The target is a VCBS repeat-containing protein from a Gemmatimonadota bacterium.

Target sequence: MTSRAFLLPAVLVLLASTVRAQWASRSSAVPLWADSALTKAGFWAGYDFTSRVSPEIAYGDLDGDGLWDIALGIVDKAGRRHGVAIVNQIDRSVHILGAGKPLANGRVEFSDWSLAELLGYRAGVRVLDWHASGWFVWNGQTYVWVQDSE

Starting nanobody, numbered sequentially along the chain: QVQLVETGGGLVQAGGSLRLSCAASGSTFLIYAVGWFRQAPGKEREFVATIRFSNDKTYYADSVKGRFTISRDNGKNMVYLQMHSLKPEDTAIYYCAAVQYSPTDPNMMTLYWGQGTQVTVSS

Predicted structure:
């Protein structure tokens, strides 16, 4: 447990805590490390979580390092476009998929997805919004789109 | 771009062995990985095995670990699936699949599918 609590105001706050009930209710399943990473990346200036992306949250080893990463349903504030944010646990990097960023076929958003393995490689983000869509898969440096040719 | 042709399917008795081949032709540069999937009637296509071309690292579905081996020829675009200890549950159409980087967009790959080859394991 890493966050600091206000219980120790002048000295030490080892718990941020748990995170304020308000933050917890907004992201009750989001661990403090991921919420902190999103905040440090400036995520909240452009994006929010949303229940309009299904599922809203999933956990898995998306970058293949043996640690659980988190994928979160999101919406961009400017255009109300839906997608997913991934926070990699190892380096706290934040990766935005869709939500206004280009995909294949001129699309900029998606709302229906799952964690799925591509070629047993590792779990990626499978987009389910249309037939023959694709996956976002970690290539060792970033999440890349893999288009299904069917 | 790439074309994939599977061969080696057939009828085999339970406990037997079979070797599938996948020949990749056409525009075969930038292949990232080649794998095998299978689909039984009424079921979803499921992952079987893959080999990554840069380092020959292999990955297997739990249901086939210890029984199946994926490999490729050095310097060729041939990928093999050696199957041992076959069970009736392995009966399916087996598809070769390849993931290939776009020559013009380093942030895009495409997954291509072969036509499939039937494997039938009788008891």

All structures and shifts in binding described here are computed predictions, not measurements.

With Val99Thr+Tyr101Ile, affinity for the target will probably fall sharply. In the starting baseline, CDR3 residue Val99 rests against the target's Leu119 and Val146, while Tyr101 only grazes target Asn139. The mutant has no reliably modelled pose. A hydroxyl may be unwelcome in Val99's greasy surroundings, but the two changes cannot be separated.

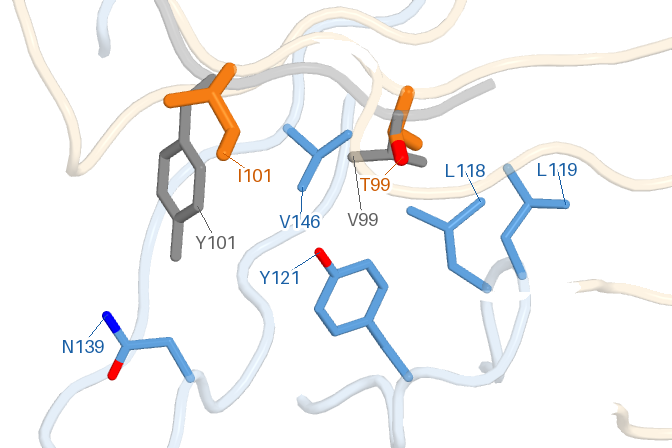
Val99Thr+Tyr101Ile near target Leu119, Asn139 and Val146, with old side chains gray, new ones orange and target residues blue. Only one of the repeated predictions is pictured each time, with dashes for its possible hydrogen bonds; the text follows the consensus of the predictions, so the two can differ.

Assuming the binder acquires Tyr32Glu+Ala33Val, the complex is predicted to be less stable. In CDR1, Tyr32 hydrogen-bonds to target Tyr121, whereas glutamate finds no lasting partner. Val33 presses on target Leu119 and Tyr121, where alanine hardly reaches Leu119, but the added contact does not make the pair worth keeping.

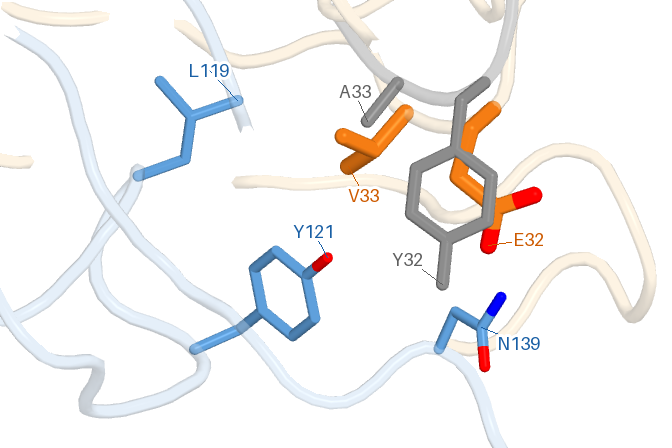
Tyr32Glu+Ala33Val beside target Leu119, Tyr121 and Asn139.

The Thr50Ile+Tyr59Asn+Tyr112Leu mutant is expected to bind far more weakly than the baseline. The original CDR2 residues Thr50 and Tyr59 lie against target Leu119 and Tyr121 respectively, and Tyr112 in CDR3 meets target Ser149. The mutant cannot be placed on the target with confidence, so its contacts offer no explanation.

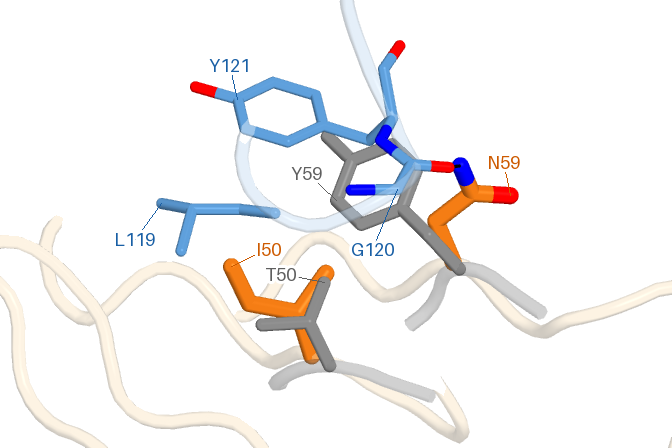
Thr50Ile and Tyr59Asn with target Leu119, Gly120 and Tyr121.

In the event of Thr50Leu+Tyr101Phe+Met109Phe, affinity will probably drop steeply. Binder Met109 pairs its backbone with target Trp145 and Gln147 and lays its side chain on Val146 between them. A rigid ring might fit this strand less well than flexible methionine, though no dependable pose emerges and the other changes may contribute.

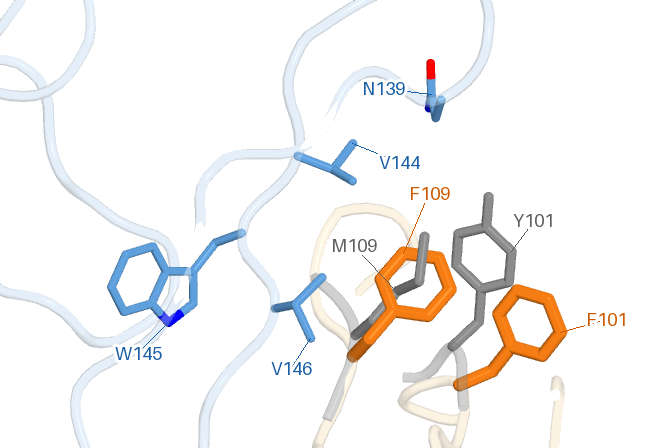
Met109Phe and Tyr101Phe with target Asn139, Val144, Trp145 and Val146.

If the binder takes on Ala97Trp+Leu111Tyr, the modelled complex is much less stable. In the baseline's CDR3, Ala97 just brushes target Leu119, and Leu111 sits against target Trp135 and Asp148 while its backbone bonds to Gln147 and Ser149. The larger aromatic side chains may crowd this region, but there is no trustworthy pose to confirm it.

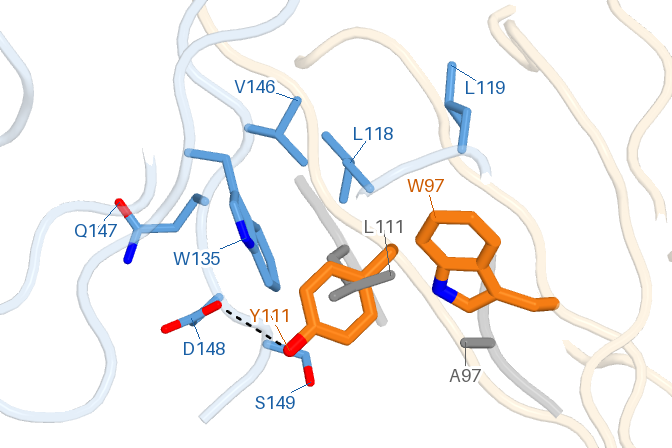
Ala97Trp+Leu111Tyr among target Leu119, Trp135, Val146 and Asp148.

The Tyr59Asn+Thr110Met mutant is a weaker predicted binder than the baseline. Binder position 59 trades ring packing on target Tyr121 for a hydrogen bond to the backbone of target Gly120. Met110 settles on target Gln147, which threonine only skims. The lost aromatic contact plausibly outweighs both gains.

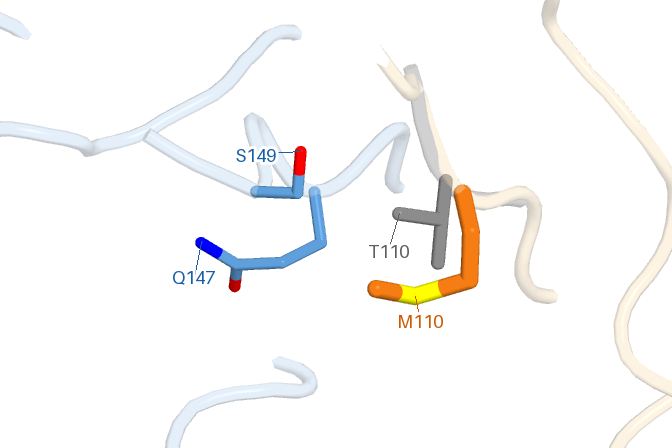
Thr110Met next to target Gln147 and Ser149.

With Tyr101Glu+Met108Val, affinity will probably increase, and this mutant becomes the baseline. Binder position 101 gives up its faint contact with target Asn139, and the side chain at 108 shifts from target Trp145 to Ala104. These contacts do not clearly explain the gain, and neither change can be credited alone.

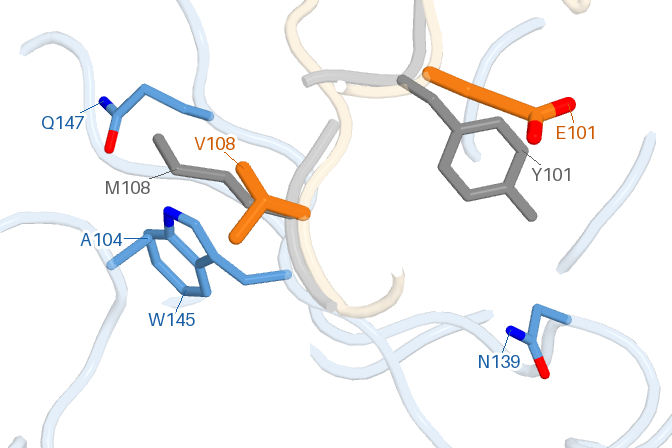
Tyr101Glu+Met108Val with target Ala104, Asn139 and Trp145.

Should the binder acquire Tyr59His+Met109Ile, the complex is expected to be far less stable than the new baseline. The changes replace the side chains that cover target Tyr121 and Val146, and no convincing pose results. Both substitutions tried at Met109 accompany large losses, which suggests that its unbranched chain suits the site, although neither is tested alone.

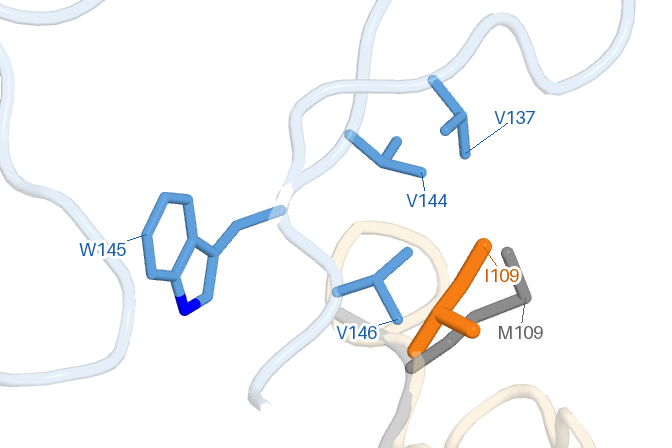
Met109Ile facing target Val137, Val144, Trp145 and Val146.

The Arg52Leu+Asn55Asp+Asp56Gly mutant is predicted to bind more strongly than the baseline, and all three CDR2 changes carry forward. Leu52 leans on target Tyr121 as arginine does, but lacks the positive charge that lies near target Arg122 in the starting design, which may help. Positions 55 and 56 have no steady target contact before or after, so any effect there is likely indirect. Elsewhere, binder Met109 picks up target Val144, while Thr50 and Val108 lose target Tyr121 and Ala104 respectively.

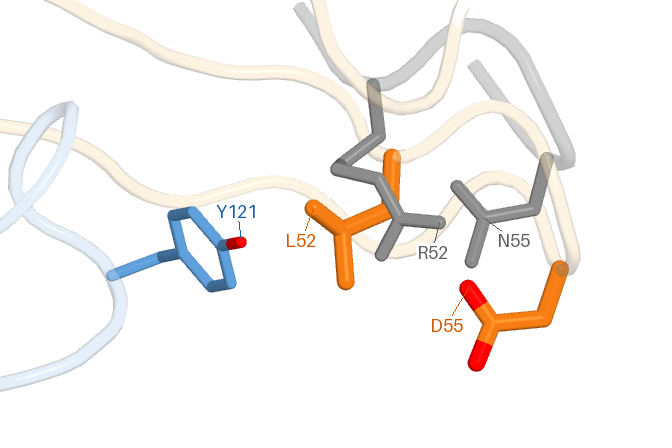
Arg52Leu and Asn55Asp shown with target Tyr121.

In the event of Asn107Arg+Leu111Ile, affinity will probably decrease. Both binder positions keep their backbone hydrogen bonds. Ile111 still meets target Trp135, but exchanges Leu119 and Asp148 for Leu118 and Val146, and binder Thr110 gains a hydrogen bond to target Gln147. Leucine's shape may fit better, or the new charge at 107 may carry a cost.

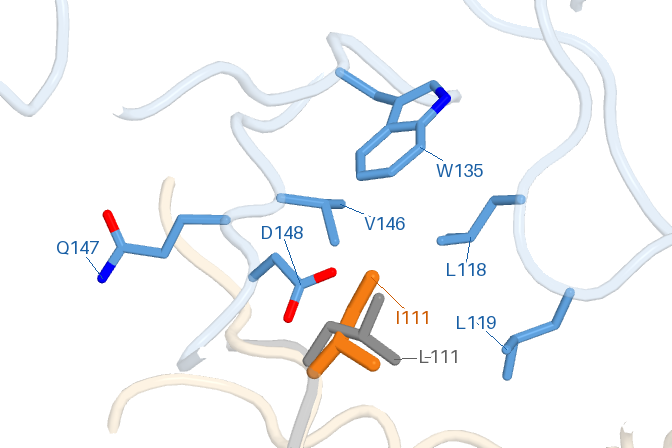
Leu111Ile among target Leu118, Leu119, Trp135, Val146 and Asp148.

Assuming the binder acquires Ala33Ile+Leu111Thr, the computed stability of the complex falls a long way. Thr111 retains the backbone bonds but loses leucine's packing on target Leu119, Trp135 and Asp148. Ile33 now lies against target Leu119, while binder Thr50 leaves that residue and Trp113 leaves target Glu150. Backbone pairing seems insufficient without a substantial hydrophobic side chain at 111, though bulk at 33 may also hurt.

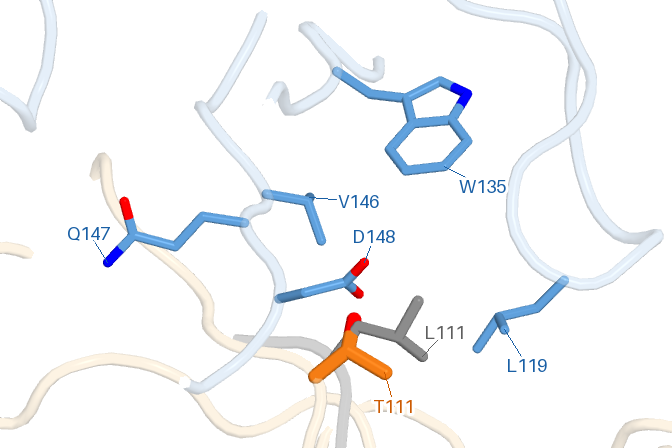
Leu111Thr with target Leu119, Trp135 and Asp148.

The Tyr59Arg+Ala97Gly+Val108Leu mutant is modelled as a weaker binder than the baseline. Arg59 still lies along target Tyr121, Gly97 stays at the fringe of target Leu119, and Leu108, like valine, makes only glancing contact around target Ala104 and Trp145. Such similar contacts leave the loss unexplained.

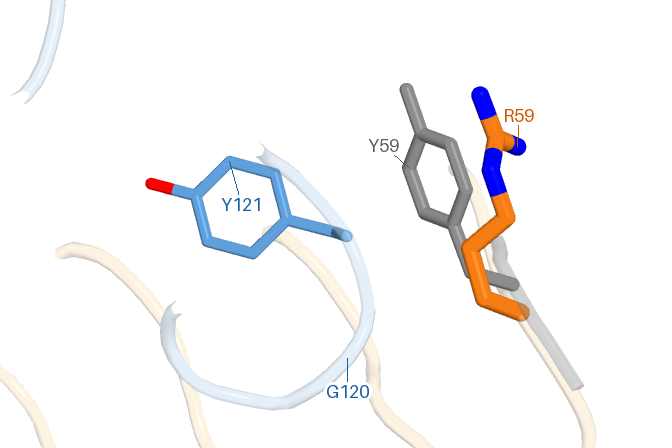
Tyr59Arg beside target Gly120 and Tyr121.

With Val34Arg+Tyr59Phe, affinity will probably stay about the same, and the baseline is kept. Phe59 preserves the contact with target Tyr121, suggesting that the ring matters more than tyrosine's hydroxyl. In CDR1, Val34 scarcely reaches target Leu119, and arginine there makes no steady contact with the target.

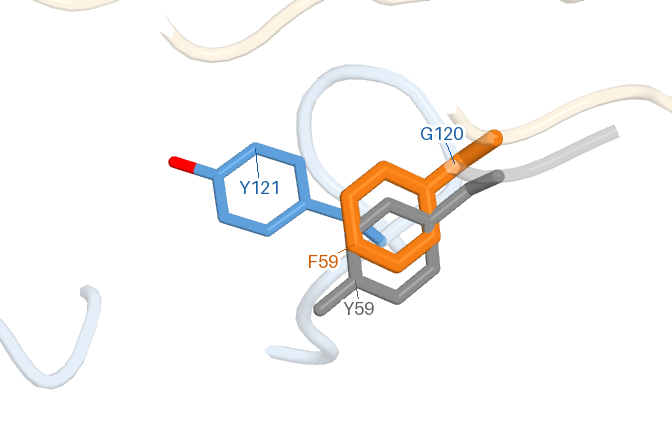
Tyr59Phe beside target Gly120 and Tyr121.

If the binder takes on Tyr32Asp, the complex is predicted to be more stable, and this single change joins the baseline. Tyrosine's packing on target Tyr121 gives way to a marginal contact with target Arg122, so charge attraction is a possible cause. Binder Thr50 also shifts its packing from target Leu119 to Tyr121, and Val108 regains target Ala104. The similarly charged Glu32 appears in an earlier losing mutant, but it is longer, comes with Ala33Val and sits in a different baseline.

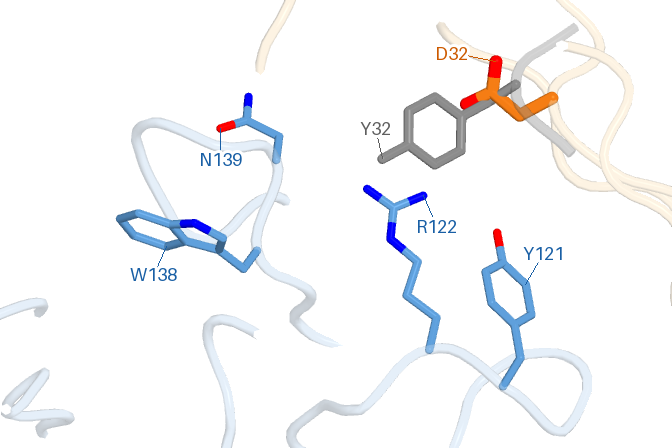
Tyr32Asp near target Tyr121, Arg122, Trp138 and Asn139.

The Val99Tyr mutant is expected to be a far weaker binder than the baseline. Tyrosine keeps valine's contacts with target Leu118 and Leu119, adds Val146 and Arg122, and hydrogen-bonds to the latter, while binder Leu111 loses target Asp148. The richer contacts do not account for the result; the large ring may disturb the fit of the neighbouring CDR3 segment.

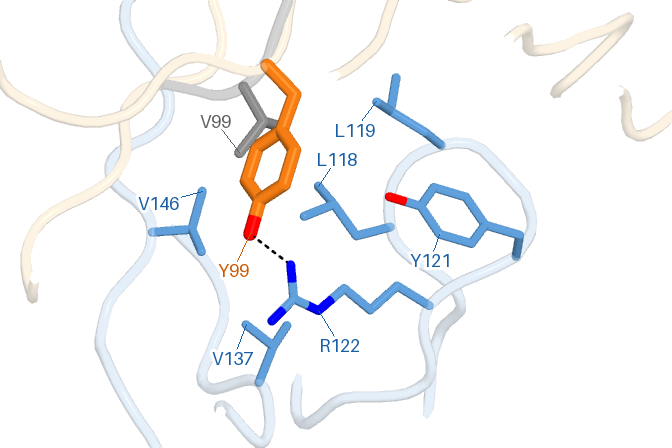
Val99Tyr among target Leu118, Leu119, Arg122 and Val146.

In the event of Asn107Leu, affinity will probably stay put, so the change is not adopted. Leucine adds contact with target Val144 and keeps the backbone hydrogen bond to target Trp145. This binder position appears to contribute mainly through its backbone.

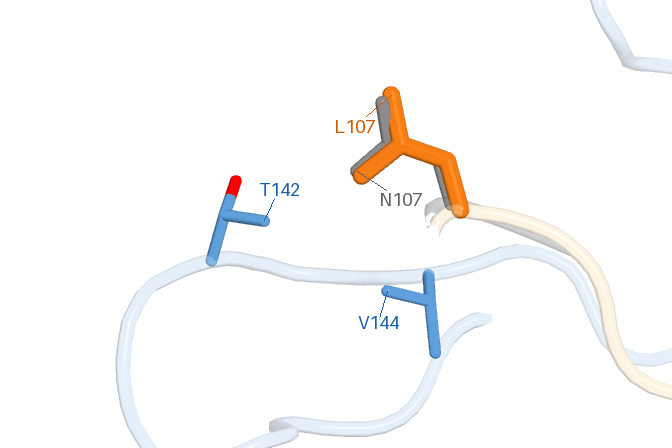
Asn107Leu next to target Thr142 and Val144.

The best design is the starting nanobody with Tyr32Asp+Arg52Leu+Asn55Asp+Asp56Gly+Tyr101Glu+Met108Val. It is predicted to bind far better than the start, through a confidently modelled interface.

Final sequence: QVQLVETGGGLVQAGGSLRLSCAASGSTFLIDAVGWFRQAPGKEREFVATILFSDGKTYYADSVKGRFTISRDNGKNMVYLQMHSLKPEDTAIYYCAAVQESPTDPNVMTLYWGQGTQVTVSS

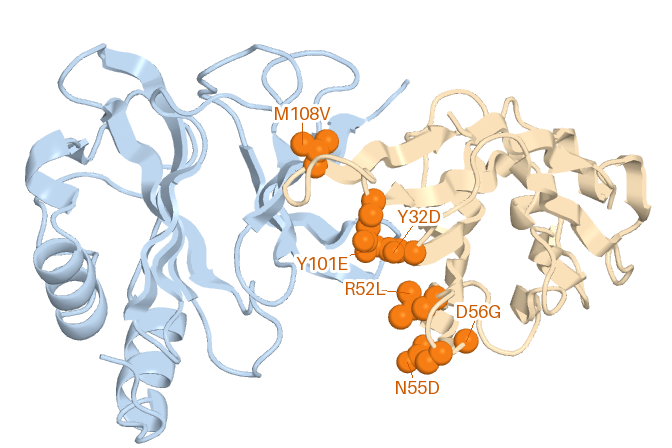
The whole final complex, with the target pale blue, the binder pale orange and the changed side chains as orange spheres.

The predictions favor a binder whose CDR3 backbone, at positions 107, 109 and 111, pairs with target Trp145, Gln147 and Ser149. Hydrophobic side chains support that pairing, with Met109 on target Val144 and Val146, and Leu111 against target Leu119, Trp135 and Asp148. Position 107 accepts asparagine or leucine. From the framework, Arg45 forms a salt bridge with target Glu150 and Trp113 hydrogen-bonds to target Asp148, although neither is varied.

Around the target's Leu118 to Tyr121 stretch, the favored binder retains Phe37, Phe47, Thr50 and a compact Val99, and meets Tyr121 with leucine at 52 and an aromatic ring at 59. Aspartate at 32, near target Arg122, is the only change that improves predicted binding in isolation; the others are supported as groups.

The predictions argue against tyrosine at binder position 99 and, less certainly because the changes come in combination, against enlarging Ala33, Thr50 or Ala97, making 99 polar, or replacing Met109 or Leu111. Extra contacts alone are a poor guide to predicted affinity for this target.